Interviewer: The target is chorismate mutase from Thermotogae: MIAIRGATSVDKNEKEEIMKKSIELFEQIQKQNYINSITSIIVSVTKDITAYNPATAIRYEENLINTPLMCVQEAEMDNSPKGIIRVLIHCDSATQKHVYLHRAKELRPDLEDFNV

The starting nanobody, numbered sequentially, is: QVQLQESGGGLVQAGGSLRLSCAASGGTFSPKLMGWFRQAPGKEREFVAASNWVDDKTYYADSVRGRFTISRDNAKNTVYLEMNSLKPEDTAVYYCAANNLATRRYYDEERYNFWGQGTQVTVSS

Predicted complex (target, then binder):
Amino acid sequence: MIAIRGATSVDKNEKEEIMKKSIELFEQIQKQNYINSITSIIVSVTKDITAYNPATAIRYEENLINTPLMCVQEAEMDNSPKGIIRVLIHCDSATQKHVYLHRAKELRPDLEDFNV
Amino acid sequence: QVQLQESGGGLVQAGGSLRLSCAASGGTFSPKLMGWFRQAPGKEREFVAASNWVDDKTYYADSVRGRFTISRDNAKNTVYLEMNSLKPEDTAVYYCAANNLATRRYYDEERYNFWGQGTQVTVSS
């Protein structure tokens, strides 16, 4: 069992934007990895994402009815980016490529602070 | 890595039947979605049929519903496409495709990570 991380951003807090970006993120993770099976998915959203649940979009579109899925609110920190959706996928996979799209590409753990 | 090999293509007269087979080899993966796509000369590749192991349903493009049947033989790691009442417009290269994960977007070729090389089906008038 391994874990694959992903993140993306939304430009506005609207159902269609959230659905589109959530589906795009999962699609890109699936295209870049040879996932055999998924054990569980944790989705997090920043506080400003309220119009739709990204976990619902992923569950329905990817037919993950029996896969445990949980959506949580990301911890709010000073200067945290807005409009971020993250996923953590626990799975059996031949690859482990983490996927960061749009503004989420700037989520670098090794960086000096660029946010000011 | 999983490899898909199609067979059973050929030349057939209109109204005839063919059975396509797709054998999976070289993999340790158990696909939850398998499907057939086809591409006629000068056209985009299009969805034909899919079998989804998660919801235990089969799906068909409107143009083939009632004439084509997708099935599988898990003992042989093989899926089939029974094609009946064939028409000249069914002439195409038929591709087997698979994915380890299922999706409700079974008609979208980008959801399939594994592809065969294709087998030619030609239906004469």
């Amino acid at each position: 069992m391994i874990a694959i991380r992903g993140a993306t951003s939304v430009d506005k807090n609207e159902k269609e934007e959230i659905m589109k970006k959530s589906i795009e993120l999962f699609e890109q993770i699936q295209k870049q990895n040879y996932i055999n099976s998924i054990t569980s998915i944790i989705v997090s959203v920043t506080k400003d994402i309220t119009a739709y649940n990204p976990a619902t979009a992923i569950r329905y579109e990817e037919n993950l009815i029996n896969t445990p899925l949980m959506c949580v609110q990301e911890a709010e920190m000073d200067n945290s980016p807005k409009g971020i959706i993250r996923v953590l996928i626990h799975c059996d996979s031949a690859t482990q490529k983490h996927v960061y799209l749009h503004r989420a590409k700037e989520l670098r753990p090794d960086l000096e602070d660029f946010n000011v | 890595q999983v490899q898909l090999q199609e067979s059973g293509g050929g030349l057939v007269q209109a109204g005839g039947s063919l059975r396509l087979s797709c054998a999976a080899s070289g993999g340790t993966f158990s696909p939850k979605l398998m499907g057939w796509f086809r591409q006629a000369p000068g056209k985009e590749r299009e969805f034909v049929a899919a079998s989804n192991w998660v919801d235990d349903k089969t799906y068909y493009a409107d143009s083939v519903r009632g004439r084509f049947t997708i099935s599988r033989d898990n003992a042989k790691n093989t899926v089939y496409l029974e094609m009946n009442s064939l028409k000249p417009e069914d002439t195409a290269v038929y591709y087997c495709a698979a994915n380890n994960l299922a999706t409700r977007r079974y008609y979208d070729e980008e959801r399939y990570n594994f592809w065969g090389q294709g087998t030619q089906v030609t239906v004469s008038s």

Designer: All structures and binding effects here are computed, and only experiments could confirm them.

Interviewer: What does D55Y/R105L do to the nanobody?

Designer: It is predicted to bind worse. In CDR2, D55 only grazes target N63, while R105 in CDR3 forms a salt bridge with target E61. Leucine cannot keep that charge pair, and tyrosine adds bulk. The variant has no reliable pose, so neither swap can be singled out.

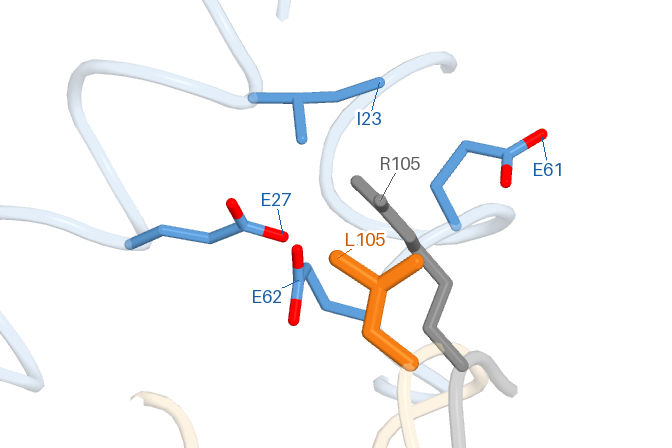
R105L beside target I23, E27, E61 and E62, with the old side chain gray, the new one orange and the target's residues blue. Here and below, any dashes link polar atoms that lie close in one sampled model; some don't hold up in repeat predictions, and the text doesn't count them.

Interviewer: And D55E by itself?

Designer: Predicted binding is about the same. Glutamate keeps the charge and reaches one carbon farther, enough to hydrogen-bond to target N63. Binder A102 also settles against N63, but binder R104 loses its contact there, so the changes may cancel. The starting design remains the parent sequence.

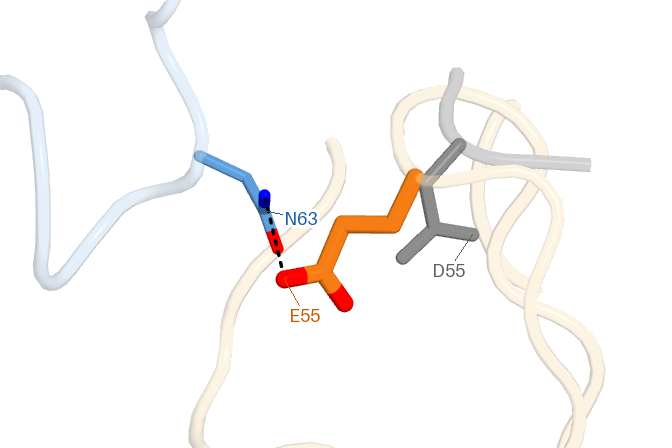
D55E near target N63.

Interviewer: What about A102G in CDR3?

Designer: That variant is predicted to bind worse. The alanine only brushes target E62 and N63, yet with glycine no convincing pose emerges. Extra loop flexibility may be costly in this sequence, but the contacts don't explain the result.

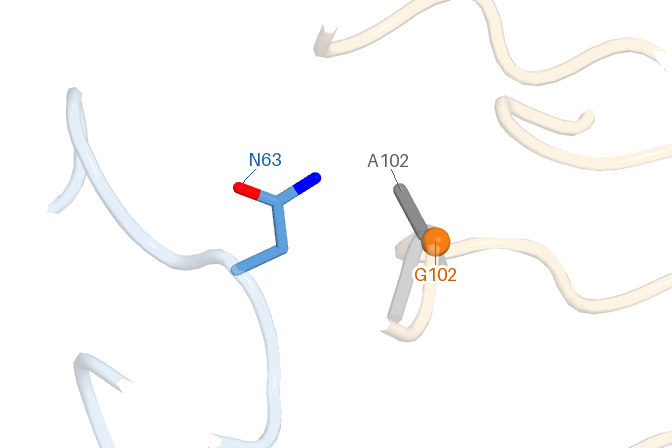
A102G next to target N63.

Interviewer: How does E110D, farther along CDR3, fare?

Designer: It makes no real difference to predicted binding. The shorter aspartate keeps the salt bridge to K31 on a target helix, but sits near the like charge of target E27, and binder L101 loses contact with target Q30. Either acid seems able to serve K31, and the parent sequence keeps E110.

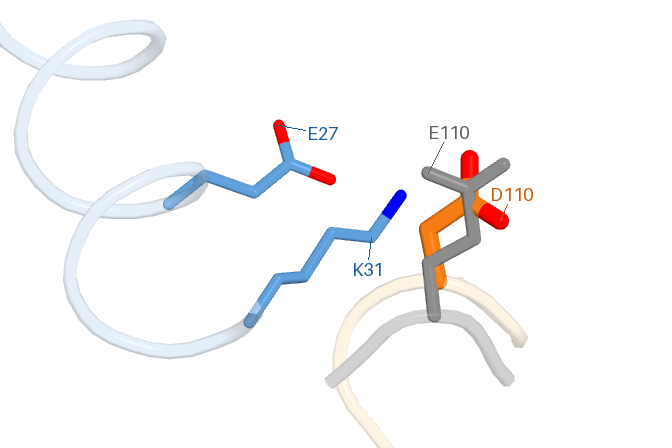
E110D with target E27 and K31.

Interviewer: What happens with T103K, also in CDR3?

Designer: The prediction is worse binding. T103 hydrogen-bonds to the backbone of target E61. Lysine might seem suited to such an acidic neighborhood, but a long side chain may not fit where a short one lies close to the backbone. That is tentative, since the variant has no dependable pose.

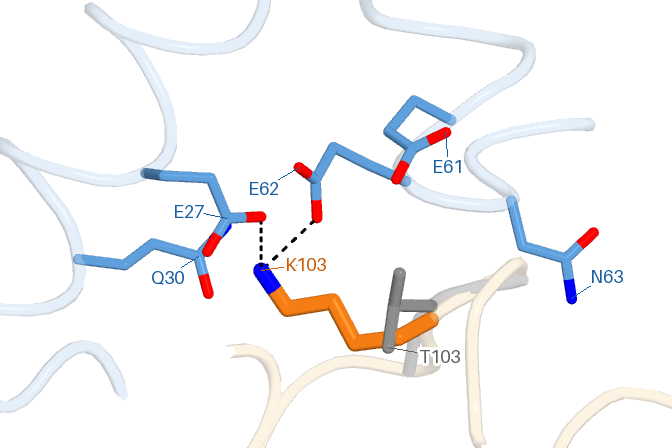
T103K among target E27, Q30, E61, E62 and N63.

Interviewer: Suppose A102G is paired with S30N in CDR1?

Designer: The pair is predicted to bind worse. Binder S30 has no consistent contact with the target, A102 has only faint ones, and the variant's placement is uncertain. Since A102G alone fares similarly, we learn only that S30N does not rescue it.

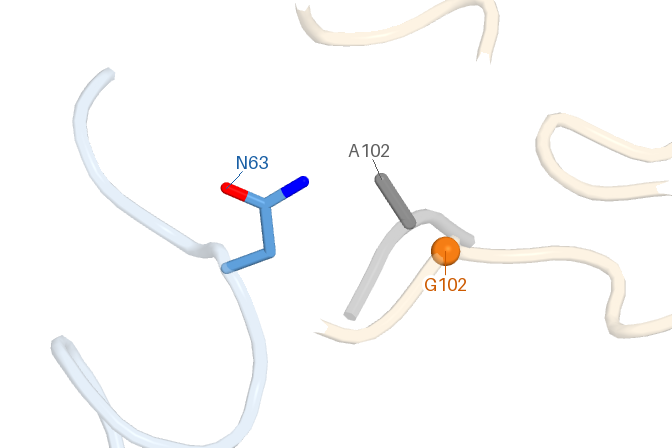
A102G alongside target N63.

Interviewer: What does N113M do, near the end of CDR3?

Designer: It is expected to bind about as well as the parent sequence. N113 hydrogen-bonds to the backbone of target Q30. Methionine cannot donate that bond and merely skims target Q30 and K31, so the single bond apparently contributes little. The swap is not kept.

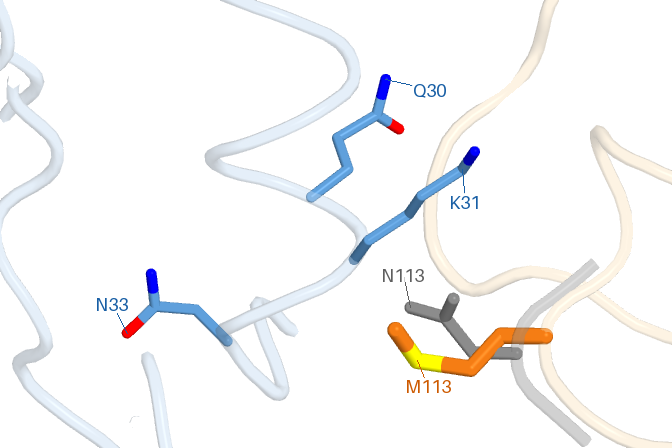
N113M near target Q30, K31 and N33.

Interviewer: And N113K at the same position?

Designer: This one is predicted to bind better. Lysine hydrogen-bonds to the backbones of target Q30, K31 and N33 and rests against target Y34, although binder R104 loses its contact with target N63. Here a target helix ends, and such ends expose carbonyl oxygens that favor a positive group. Lysine probably caps it in a way that neither asparagine nor methionine can. This becomes the parent sequence.

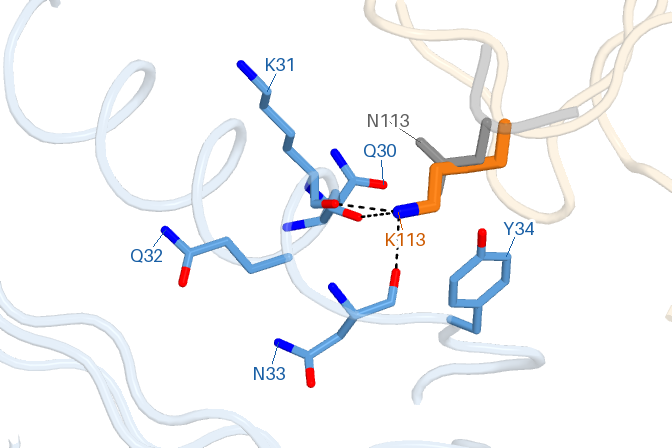
N113K with target Q30, K31, Q32, N33 and Y34.

Interviewer: What comes of F29T/F114N, in CDR1 and CDR3?

Designer: Predicted binding is better, and both swaps join the parent sequence. In the model they follow, the phenylalanines only just reach the target, F29 at N36 and F114 at Y34. Now T29 hydrogen-bonds to the backbone of target N36, N114 hydrogen-bonds to and lies against target Y34, and the binder's framework Q1 also meets that ring. Smaller polar groups seem to suit this edge, though the credit can't be divided between them.

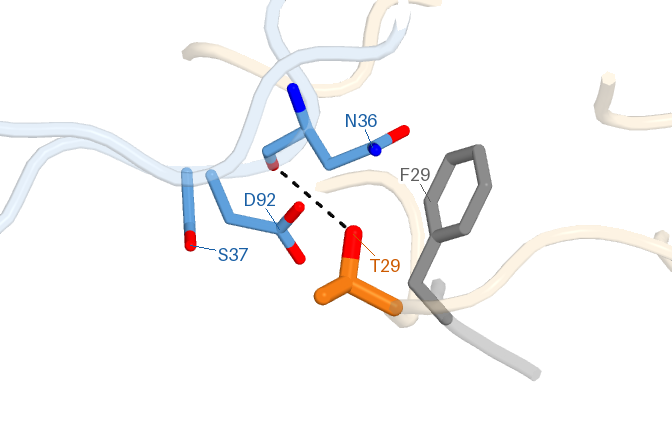
F29T beside target N36, S37 and D92.

Interviewer: How about T29Q/R104A?

Designer: It is predicted to bind far worse. Q29 loses threonine's bond to the backbone of target N36. In CDR3, R104 lies along target Y60 and E61 and hydrogen-bonds to both backbones, whereas alanine retains only some contact with E61. Binder V54 also leaves target I65. Two separate attachments weaken together, and either could account for much of the drop.

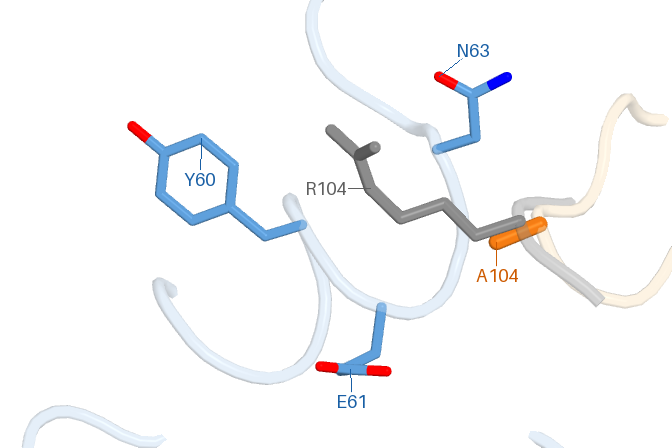
R104A with target Y60, E61 and N63.

Interviewer: What about T28L/R104G/K113R?

Designer: Far worse binding is predicted, with no trustworthy pose. Leucine removes the hydroxyl with which T28, in CDR1, bonds to target N36. Glycine removes the R104 side chain from target Y60 and E61. Arginine keeps the charge at binder position 113, but its broad tip may fit the helix end differently. With these combined, we can't say whether arginine alone would be tolerated.

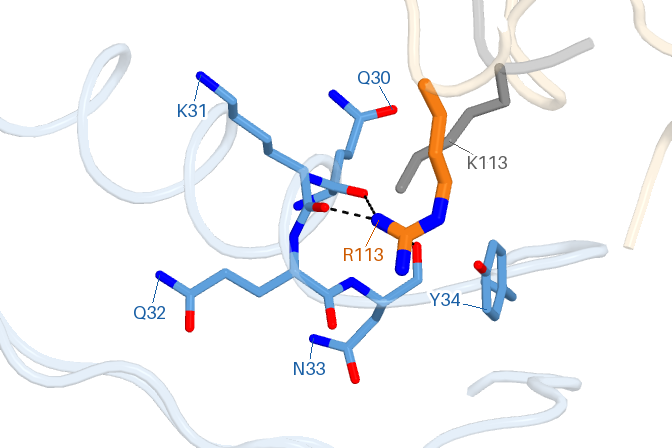
K113R near target Q30, K31, Q32, N33 and Y34.

Interviewer: And N52Q/N100K, in CDR2 and CDR3?

Designer: That variant is also predicted to bind far worse. N52 hydrogen-bonds to target N63, while N100 bonds to target N36 and the backbone of I35. Both replacements are longer and could overshoot those partners, though without a settled pose this is only an inference.

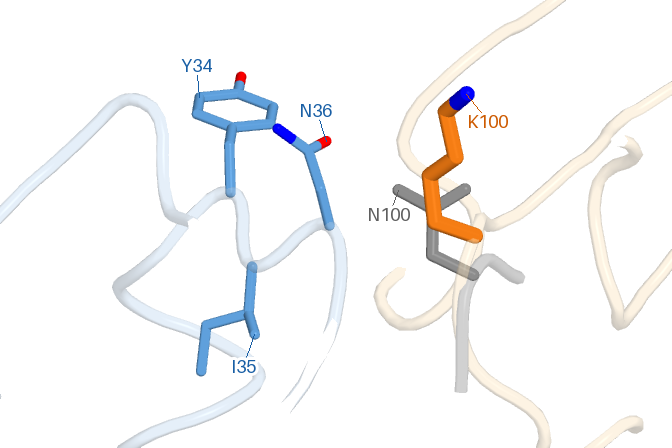
N100K beside target Y34, I35 and N36.

Interviewer: What does V54T/A102L/T103Q give?

Designer: Worse predicted binding. There are new contacts: L102 leans on target N63, and Q103 hydrogen-bonds to target Q30. But the more polar T54 in CDR2 gives up valine's contact with target I65, and binder R104 loses its bonds to the backbones of target Y60 and E61. The larger CDR3 side chains may displace their neighbor, at a cost the gains don't cover.

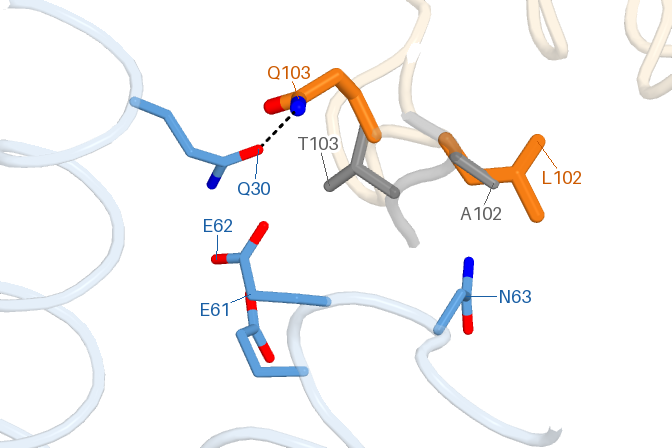
T103Q and A102L with target Q30, E61, E62 and N63.

Interviewer: How does N100L do alone?

Designer: It is predicted to bind far worse. Leucine resembles asparagine in size and still touches target Y34 and N36, but it cannot make the side-chain hydrogen bonds to N36 and the I35 backbone. Binder T29 loses its bond to N36 too. This single swap suggests that the site needs polar partners, and filling the space is not enough.

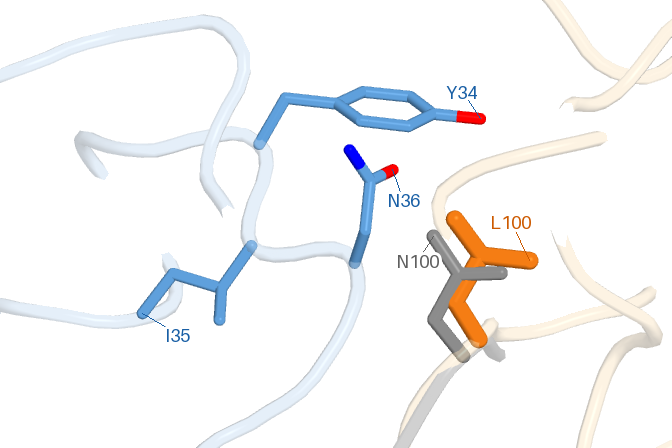
N100L against target Y34, I35 and N36.

Interviewer: What about reversing a charge with D55R?

Designer: The model predicts worse binding. Where aspartate scarcely reaches target N63 and I65, arginine hydrogen-bonds to N63 and lies against it. However, binder R111 loses its salt bridge to target E62. As with D55E, reaching N63 from here brings a loss elsewhere and no net gain.

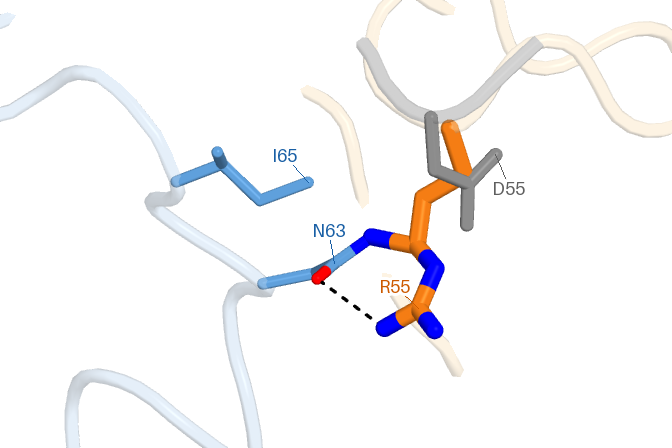
D55R near target N63 and I65.

Interviewer: And D55E/A102G/R105N?

Designer: It is predicted to bind far better, and becomes the parent sequence. E55 still only grazes target N63, but the backbone of G102 now hydrogen-bonds to that residue. N105 trades arginine's salt bridges with target E27 and E61 for a hydrogen bond to E27. Elsewhere in the binder, V54 meets target N63, R104 bonds to it, and L101 exchanges contact with target Q30 for F26.

Smaller side chains may let CDR3 seat more closely. Yet in the starting design, D55E alone is neutral and A102G alone is unfavorable, so any benefit from them seems to depend on the surrounding sequence. R105N is never tested alone, and the gain belongs to the combination.

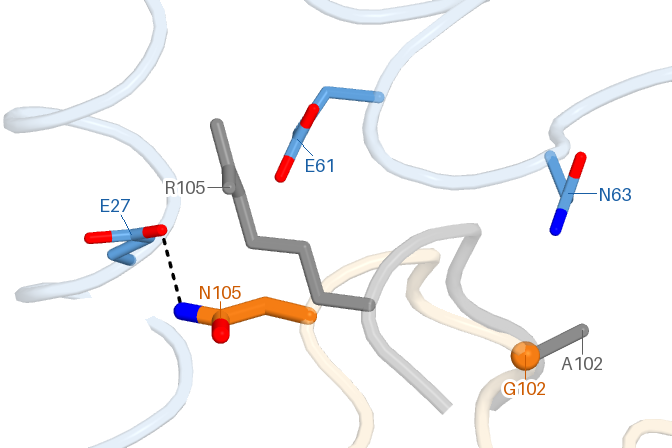
R105N and A102G with target E27, E61 and N63.

Interviewer: What happens with V54T/N99R/R104H?

Designer: Predicted binding is far worse, and no clear pose remains. V54 had rested against target N63, and N99 in CDR3 had only brushed target Q30, where arginine adds bulk and charge. Histidine lacks the reach that lets R104 span target Y60, E61 and N63. That loss is a plausible cause, but the swaps can't be separated.

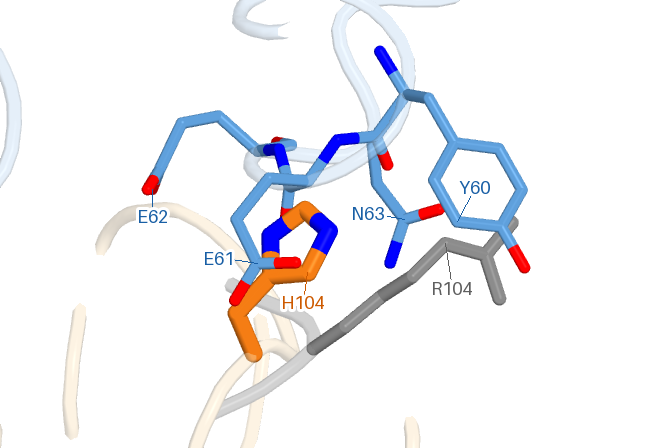
R104H, with the variant laid onto the earlier design's pose, near target Y60, E61, E62 and N63.

Interviewer: Which design comes out best overall?

Designer: The one carrying F29T/D55E/A102G/R105N/N113K/F114N. It is predicted to bind far better than the start, with a confidently modelled interface. Its sequence is: QVQLQESGGGLVQAGGSLRLSCAASGGTTSPKLMGWFRQAPGKEREFVAASNWVEDKTYYADSVRGRFTISRDNAKNTVYLEMNSLKPEDTAVYYCAANNLGTRNYYDEERYKNWGQGTQVTVSS

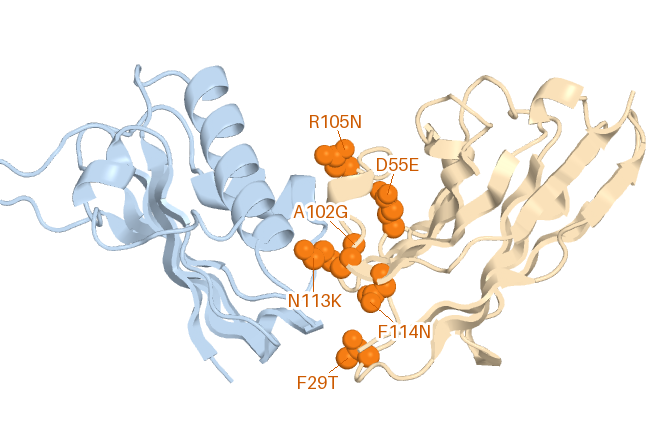
The whole final complex, with the target pale blue, the binder pale orange and the side chains that differ from the start as orange spheres.

Interviewer: So what does this target want from a binder?

Designer: The predictions favor an interface carried mainly by CDR3, with polar groups matched to the target's backbone as well as its side chains. The clearest preferences are lysine at binder position 113, for the helix end around target Q30 to N33, and asparagine at 100, for target N36. Binder L101 supplies a hydrophobic center against target F26, I35 and I38, while N114 and the binder's first residues gather around target Y34.

Binder R104 spans target Y60, E61 and N63, and every variant replacing it is predicted to bind far worse, though always with other swaps present. Around it, the predictions favor compact residues, with G102 and N105 in combination and T103 retained. Charges pair up nearby: binder D108 and E110 with target K31, and binder R111 with target E27 and E62.

The predictions argue against a hydrophobic residue at binder position 100, lysine at 103, arginine at 55, and new contacts that come at the expense of R104's backbone bonds.